# Interface edits in an antibody Fv designed against a Pseudomonas I78 family protein

## Target and starting interface

The target was a peptidase inhibitor I78 family protein from Pseudomonas, and the sequence used may represent one domain of it. The site comprised several strands and an adjoining loop rich in charged residues.

Target sequence: MTTDILGPVRHIIGSRYVETVQAYALELTGLKAVRIVKGDADLRDYRPDQLRIYMDDSGFITNLANA

Starting Fv: VH: QVQLVQSGAEVKKPGSSVKVSCKASGGTSTKNAFSWVRQAPGQGLEYLGYILDFIDETRYNQKFKGRVTITADKSTSTAYMELSSLRSEDTAVYYCAREPIVKDGDGGLAYWGQGTMVTVSS VL: DVVMTQSPLSLPVTLGQPASISCRSSQSLLNDYGYTWLYWFQQRPGQSPRRLIYKVSNRASGVPDRFSGSGSGTDFTLKISRVEAEDVGVYYCMQSLQSPSTFGQGTKLEIK

This is the structural model for those sequences.
């Protein structure tokens, strides 16, 4: 049985990122840190307790990952 | 140890596509990156991109302007690289490389396949 | 793209003598967590590349201790304390801080 740790926050995909999203998302996922992922940032710097919030150039959230 | 076995050599005409496979065996990591690197005859190494097999995320070298597509099938431990709109300058050996994705990046390009020669000629 | 510049590009060395290869990046390779994403690879004639050094100075498993890496920021060095015949090949530095990962031009080590 696997719990979808990101389920409580998947609804934010497609919304504009604002700084207060960080605390909201950490509370609902139980993760301990946020990394904002833009542009050409490398994805191989893995952190097991981290939420990645992916953003496009316009500041909209495009994806989430626990990595 | 991890072993990577790539598909066989290909001879292609300009304008066509090639898809190279890379099957991994061994190792215990459930989180991995598959990278693709090429080497034209007598030249250095050029990075094409990678895929993370556990979150299905990719990064590509923009030099190829969307001509490269990298995919993975986690159930078979196999990665694929497809290069479209082939040109003669795409003639090269194409390597896959795999790394366990661990905290702090200690696994970077740890294991390499044997290479796949792709020749593009008319 | 981060540009990686190696020096020298050709390195003839007498057996048993030391060798030193320089690699310079166009920007710092240090990430926000204090790790520097610089790697060294060896490609022997007719073979696939193999990893020698990860994160500046850490020797990969099975790599002899005559290989060592050092440096920080933008300036890095690979040293071989006593060159052996099996060390012939091309050596590449690589960065993985920013995509795409990029390699130096390669340094061809030969026995003279």

All structures were computed, and each change in binding described here was a prediction rather than a measurement. Binder residues carry the prefix H: (heavy chain) or L: (light chain), and target residues carry none. Numbering is sequential along each chain and follows no antibody scheme. Each mutant was built on and compared with the baseline, the best design up to that point.

In the starting model, Arg44 of the target loop formed a salt bridge with H:Glu99 and hydrogen bonds with H:Tyr47, L:Ser96 and L:Ser101. CDR-H2 stretched from this loop to the strand residues Tyr54, Asn63 and Ala65, while CDR-L1 lay against Asp45.

## CDR-H2 and CDR-L1

The first mutant, combining H:L52E with L:W37A, was a better predicted binder and became the baseline. In CDR-H2, H:Leu52 had rested against Leu43, whereas H:Glu52 hydrogen-bonded to Tyr46 and Tyr54 and also lay against Tyr46. A carboxylate is a good acceptor for tyrosine hydroxyls, which may explain the gain. In CDR-L1, replacing L:Trp37 with alanine removed its packing against Arg44 and Asp45. The Fv shifted, and H:Lys31 left Tyr46 for the backbone of Asn66. This mutant alone could not apportion credit between the edits.

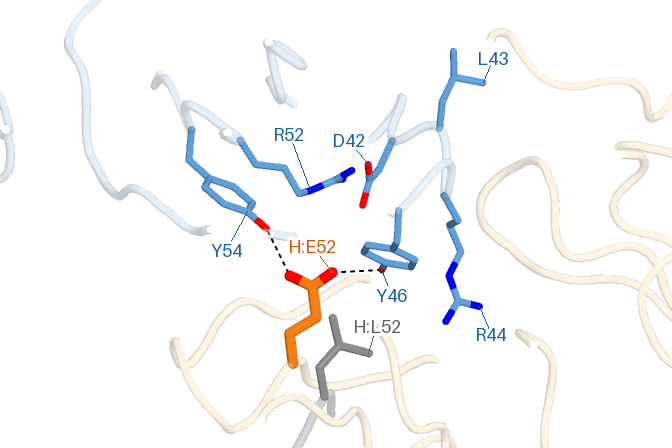
H:L52E near target Leu43, Tyr46 and Tyr54, with the old side chain in gray, the new one in orange and target residues in blue. In every panel, a dashed line is a polar contact in that particular model; some don't hold up in repeat predictions, and the text doesn't count them.

With H:E52V, computed binding went down, and glutamate was retained. Valine gave up the hydrogen bonds to Tyr46 and Tyr54 and settled against Leu43, much as leucine had. Nearby, H:Phe54 lost Ala65 and H:Ile55 lost Tyr54, suggesting that the glutamate helped hold CDR-H2 against the strands.

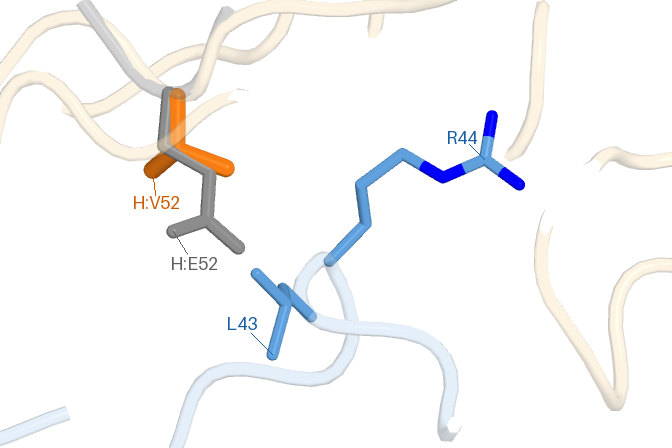
H:E52V beside target Leu43 and Arg44, with the previous binder superimposed on the new pose.

The pair H:E52L and L:D32S was predicted to be damaging and was discarded. Leucine, unable to bond to the tyrosines, only grazed Leu43, Arg44 and Arg52. In CDR-L1, L:Asp32 had formed a salt bridge with Arg35 while lying near the like charge of Asp45, and serine made no lasting contact. That edit thus removed both an attraction and a possible repulsion, and its net effect was unresolved.

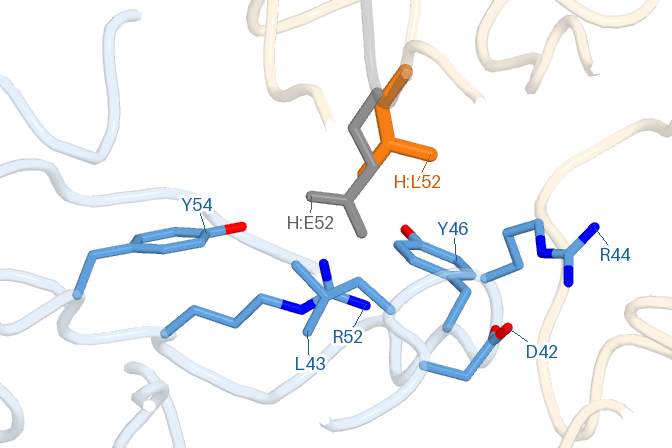
H:E52L with target Leu43, Arg44, Tyr46, Arg52 and Tyr54.

H:I55R, in CDR-H2, left computed binding about the same and was not adopted. Isoleucine had contacted Tyr54 and Ala65, with its backbone bonded to Asn63. Arginine lay against Tyr54 and hydrogen-bonded to it, but H:Glu52 lost its own bond to that tyrosine, and H:Glu57 lost its Tyr54 packing and its bond to Asn63. The new interactions appeared to replace existing ones without adding to them.

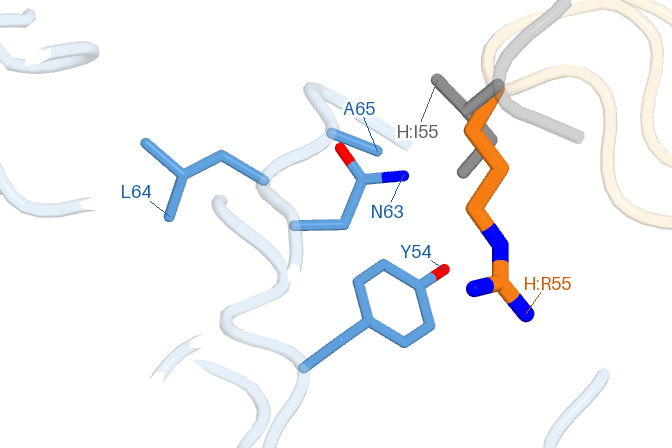
H:I55R with target Tyr54, Asn63, Leu64 and Ala65.

The CDR-L1 mutant L:Y35F was a poorer predicted binder, so the baseline stood. The tyrosine had made only marginal contact with Arg44 and Asp45, while phenylalanine packed against Ala41 and Asp45. However, the Fv moved, breaking the hydrogen bonds from H:Tyr47 to Arg44 and from H:Glu52 to Tyr46. The local contacts did not explain why the hydroxyl mattered, and the cost may have come from this wider rearrangement.

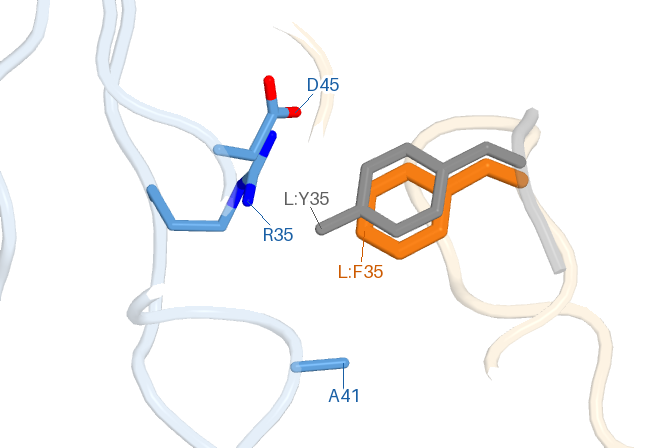
L:Y35F near target Arg35, Ala41 and Asp45, with the previous binder overlaid on the new pose.

Made alone, the reversion H:E52L lowered computed binding and was rejected. Leucine turned to Leu43 and Arg44, the bonds to Tyr46 and Tyr54 disappeared, and the Fv regained several of its starting contacts. Because L:Ala37 was unchanged, this comparison isolated a benefit of H:Glu52. Together with the valine result, it suggested that bonding to the tyrosines was worth more here than nonpolar contact with Leu43.

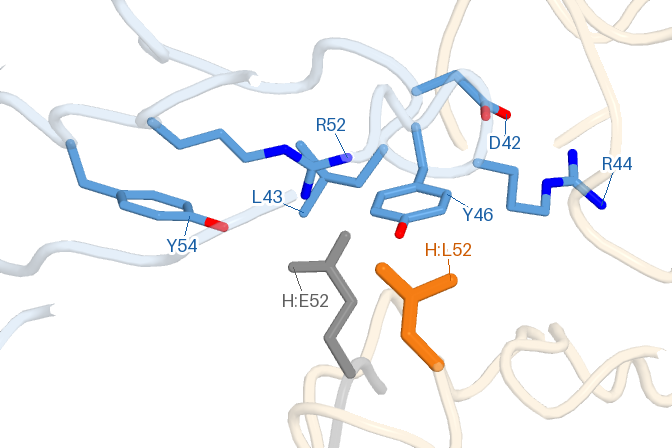
H:E52L among target Asp42, Leu43, Arg44, Tyr46, Arg52 and Tyr54.

## CDR-L3 and the heavy-chain contacts with the strands

L:L97Y, in CDR-L3, was predicted to be advantageous and was carried forward. Leucine had only brushed Asp42 and Leu43. Tyrosine packed against Leu43, and its backbone hydrogen-bonded to that of Arg44. L:Gln98 also reached Leu43, and L:Ser99 gained a main-chain bond to Asp42, although H:Phe54 lost Ala65. The larger aromatic residue may have seated CDR-L3 more closely along the target loop.

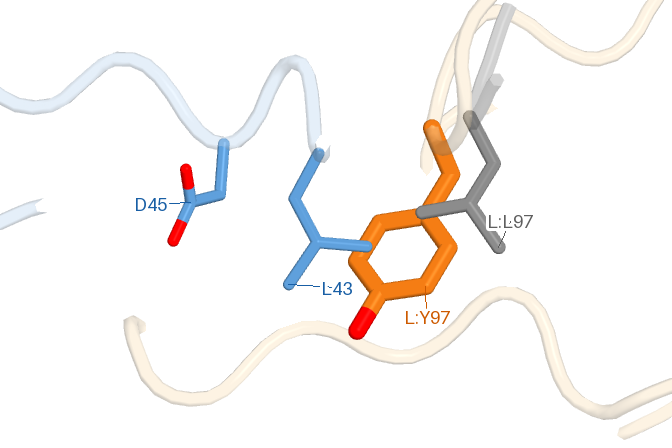
L:L97Y with target Leu43 and Asp45.

When H:K31Y and H:E57F were introduced together, computed binding went up, and both entered the baseline. In CDR-H1, H:Lys31 had hydrogen-bonded to Asn66, whereas tyrosine found no stable partner. In CDR-H2, H:Glu57 had touched Tyr54 and bonded to Asn63, while phenylalanine lay against Val37 and Tyr54, a nonpolar and aromatic surface suited to a phenyl ring. The Fv repositioned, bringing H:Ala33 and H:Phe54 onto Tyr46 and letting H:Ser35 bond to Arg44. The contacts pointed to H:Phe57 as the useful change, although this mutant did not isolate it.

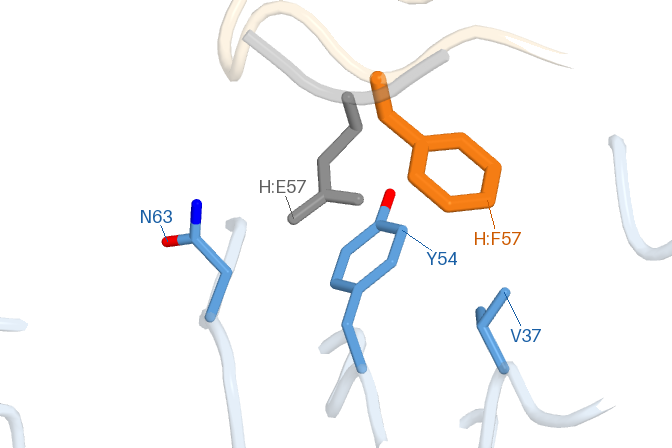
H:E57F with target Val37, Tyr54 and Asn63.

Combining L:Y35H with L:S96W gave a far poorer predicted binder, and neither edit was kept. In the baseline, L:Tyr35 now packed against Asp45 and hydrogen-bonded to it, but histidine held no contact. In CDR-L3, L:Ser96 had bonded to Asp42 and Arg44, whereas tryptophan pressed against Arg44 and Tyr46. The pose changed, H:Ala33 and H:Phe54 came off Tyr46, and H:Ser35 lost its bond to Arg44. A bulky indole probably crowded the polar surroundings of Arg44, though either edit could have driven the loss.

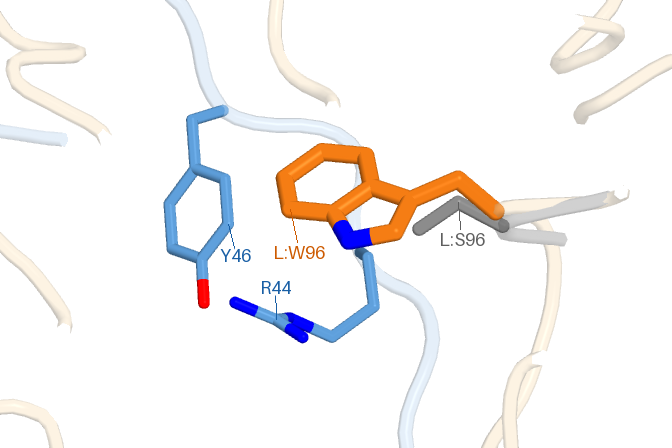
L:S96W beside target Arg44 and Tyr46, with the previous binder superimposed on the new pose.

The reversion L:Y97L was predicted to be tolerated, with little change either way, and the baseline kept tyrosine. Both residues made the same main-chain hydrogen bond to Asp42, which requires no particular side chain. The earlier advantage of tyrosine therefore seemed to depend on the pose, since its packing against Leu43 was no longer present in this baseline.

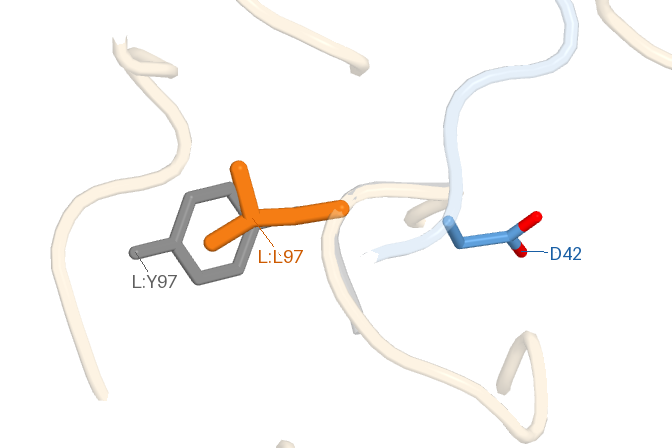
L:Y97L with target Asp42.

## Contacts around Asp45, Tyr46 and Asn66

Shortening a CDR-H3 side chain with H:V102A made no appreciable difference to computed binding, and valine stayed. Alanine preserved the hydrogen bond between its own backbone and that of Tyr46, and no other contacts changed. This position, too, appeared to act through its main chain.

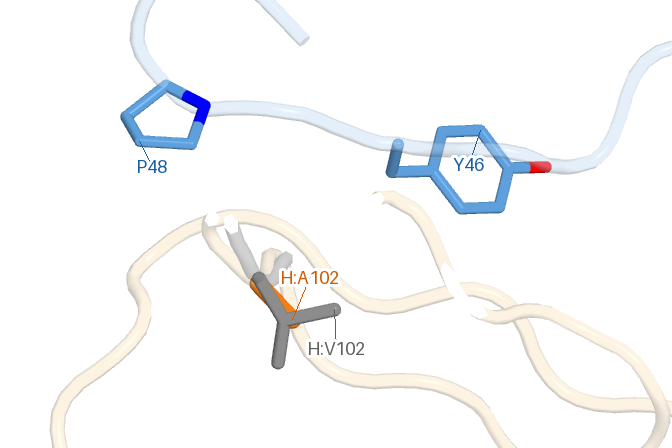
H:V102A with target Tyr46 and Pro48.

H:E52L together with L:Y35N was predicted to be severely damaging and was set aside. Leucine still touched Tyr46 but lost the packing against Tyr54 and the hydrogen bonds to the tyrosines. The shorter asparagine scarcely reached Asp45, which L:Tyr35 had both covered and bonded. H:Phe57 also left Val37, and a new salt bridge from H:Arg59 to Asp42 did not compensate. The drop exceeded that seen for H:E52L alone, hinting at a cost from L:Y35N, although the baselines differed.

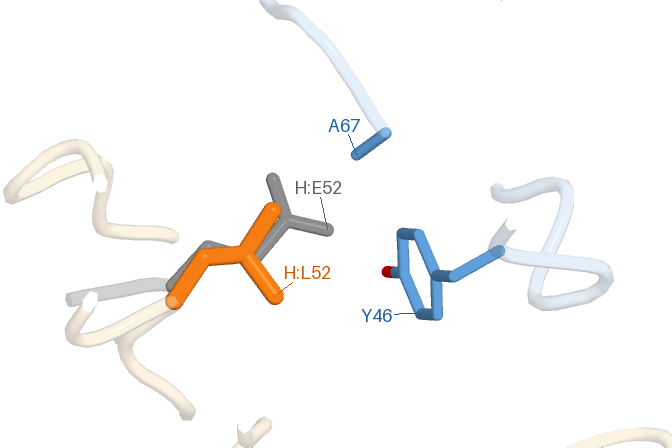
H:E52L near target Tyr46 and Ala67, with the previous binder overlaid on the new pose.

The CDR-H1 reversion H:Y31K produced a better predicted binder, which became the baseline. Where tyrosine had lacked a consistent contact, the long, flexible lysine again donated a hydrogen bond to the backbone of Asn66, plausibly accounting for the gain. This mutant differed only by H:E57F from the baseline that preceded the H:K31Y and H:E57F pair. The earlier improvement could therefore be assigned to phenylalanine, which had carried an unfavorable edit along with it.

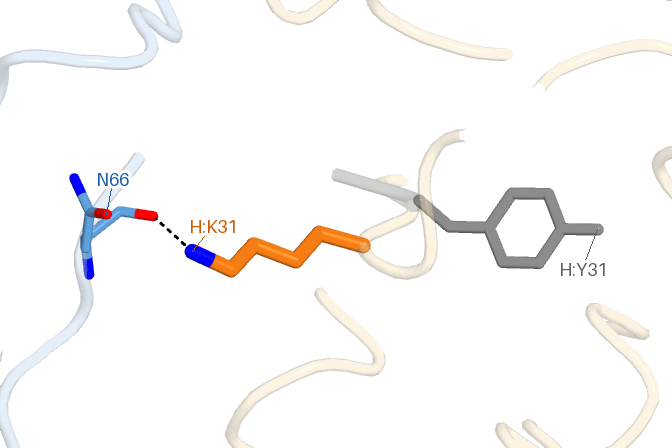
H:Y31K with target Asn66.

## The target loop from Gly39 to Arg44

With the CDR-H2 edits H:Y50W and H:R59Y, computed binding fell, and the baseline was unchanged. Tryptophan lay against Arg44 just as H:Tyr50 had. H:Arg59, however, had hydrogen-bonded to the backbone of Gly39 and Ala41 and packed against Asp40, while tyrosine made only glancing contact with Asp40. A guanidinium group can bridge backbone carbonyls in a way that a phenol cannot readily match. Its removal was the likelier cause, but the edits were not tested separately.

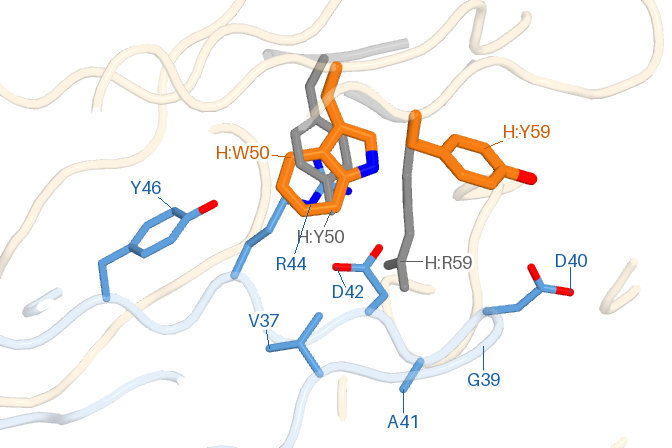
H:R59Y and H:Y50W with target Gly39, Asp40, Ala41 and Arg44.

The mutant carrying H:S35P and L:S99T was about level with the baseline in predicted binding and was not taken forward. In CDR-H1, proline could not supply the hydrogen bond that H:Ser35 had made to Arg44, and the bond from H:Tyr47 was lost as well. In CDR-L3, threonine kept the main-chain bond to Asp40 and added packing against Asp40 and Asp42. The gains and losses may have cancelled, or each may have been small.

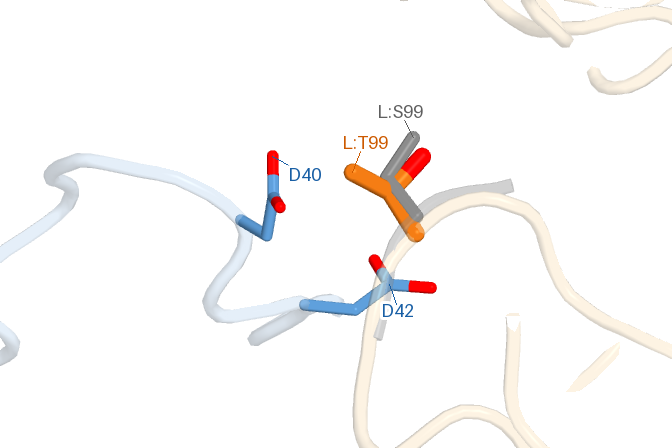
L:S99T with target Asp40 and Asp42.

## The complete interface

The best design overall was the baseline established by H:Y31K. It differed from the starting Fv by H:L52E, H:E57F, L:W37A and L:L97Y. It was a far better predicted binder than the start, and its interface was modelled with confidence.

Final Fv: VH: QVQLVQSGAEVKKPGSSVKVSCKASGGTSTKNAFSWVRQAPGQGLEYLGYIEDFIDFTRYNQKFKGRVTITADKSTSTAYMELSSLRSEDTAVYYCAREPIVKDGDGGLAYWGQGTMVTVSS VL: DVVMTQSPLSLPVTLGQPASISCRSSQSLLNDYGYTALYWFQQRPGQSPRRLIYKVSNRASGVPDRFSGSGSGTDFTLKISRVEAEDVGVYYCMQSYQSPSTFGQGTKLEIK

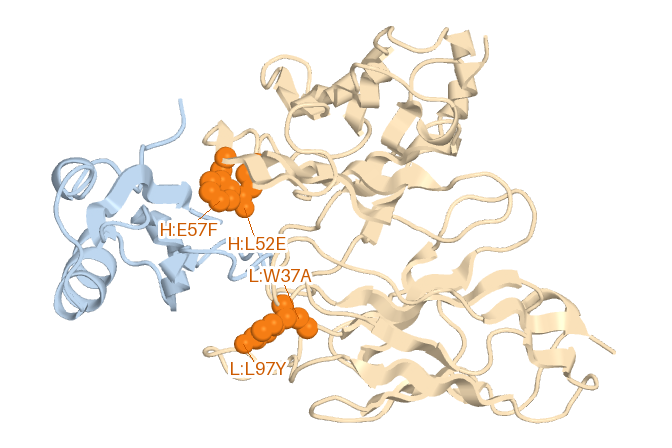
The whole final complex, with the target in pale blue, the binder in pale orange and side chains that differ from the start as orange spheres.

The predictions favored a binder that enclosed Arg44 in polar groups while engaging Tyr46 and Tyr54. Arg44 was held by the negative charge of H:Glu99, which was never varied, and by hydrogen bonds from H:Ser35, H:Tyr47, L:Ser96 and L:Ser101. The best-supported preferences were a glutamate at H:52 to accept hydrogen bonds from the tyrosines, a phenylalanine at H:57 to cover Val37 and Tyr54, and a lysine at H:31 to reach the Asn66 backbone. Tyrosine was also favored at L:35, beside Asp45, and paired edits suggested keeping arginine at H:59 for the backbone of Gly39 and Ala41. In the final pose, L:97 and H:102 bonded through their main chains and appeared more permissive, while the separate value of L:Ala37 remained unknown.

The predictions argued against aliphatic residues at H:52, against removing the hydroxyl at L:35 and, less certainly, against bulk at L:96. Across this site, they generally favored preserving the hydrogen bonds around Arg44, Tyr46 and Tyr54 over new packing that displaced them.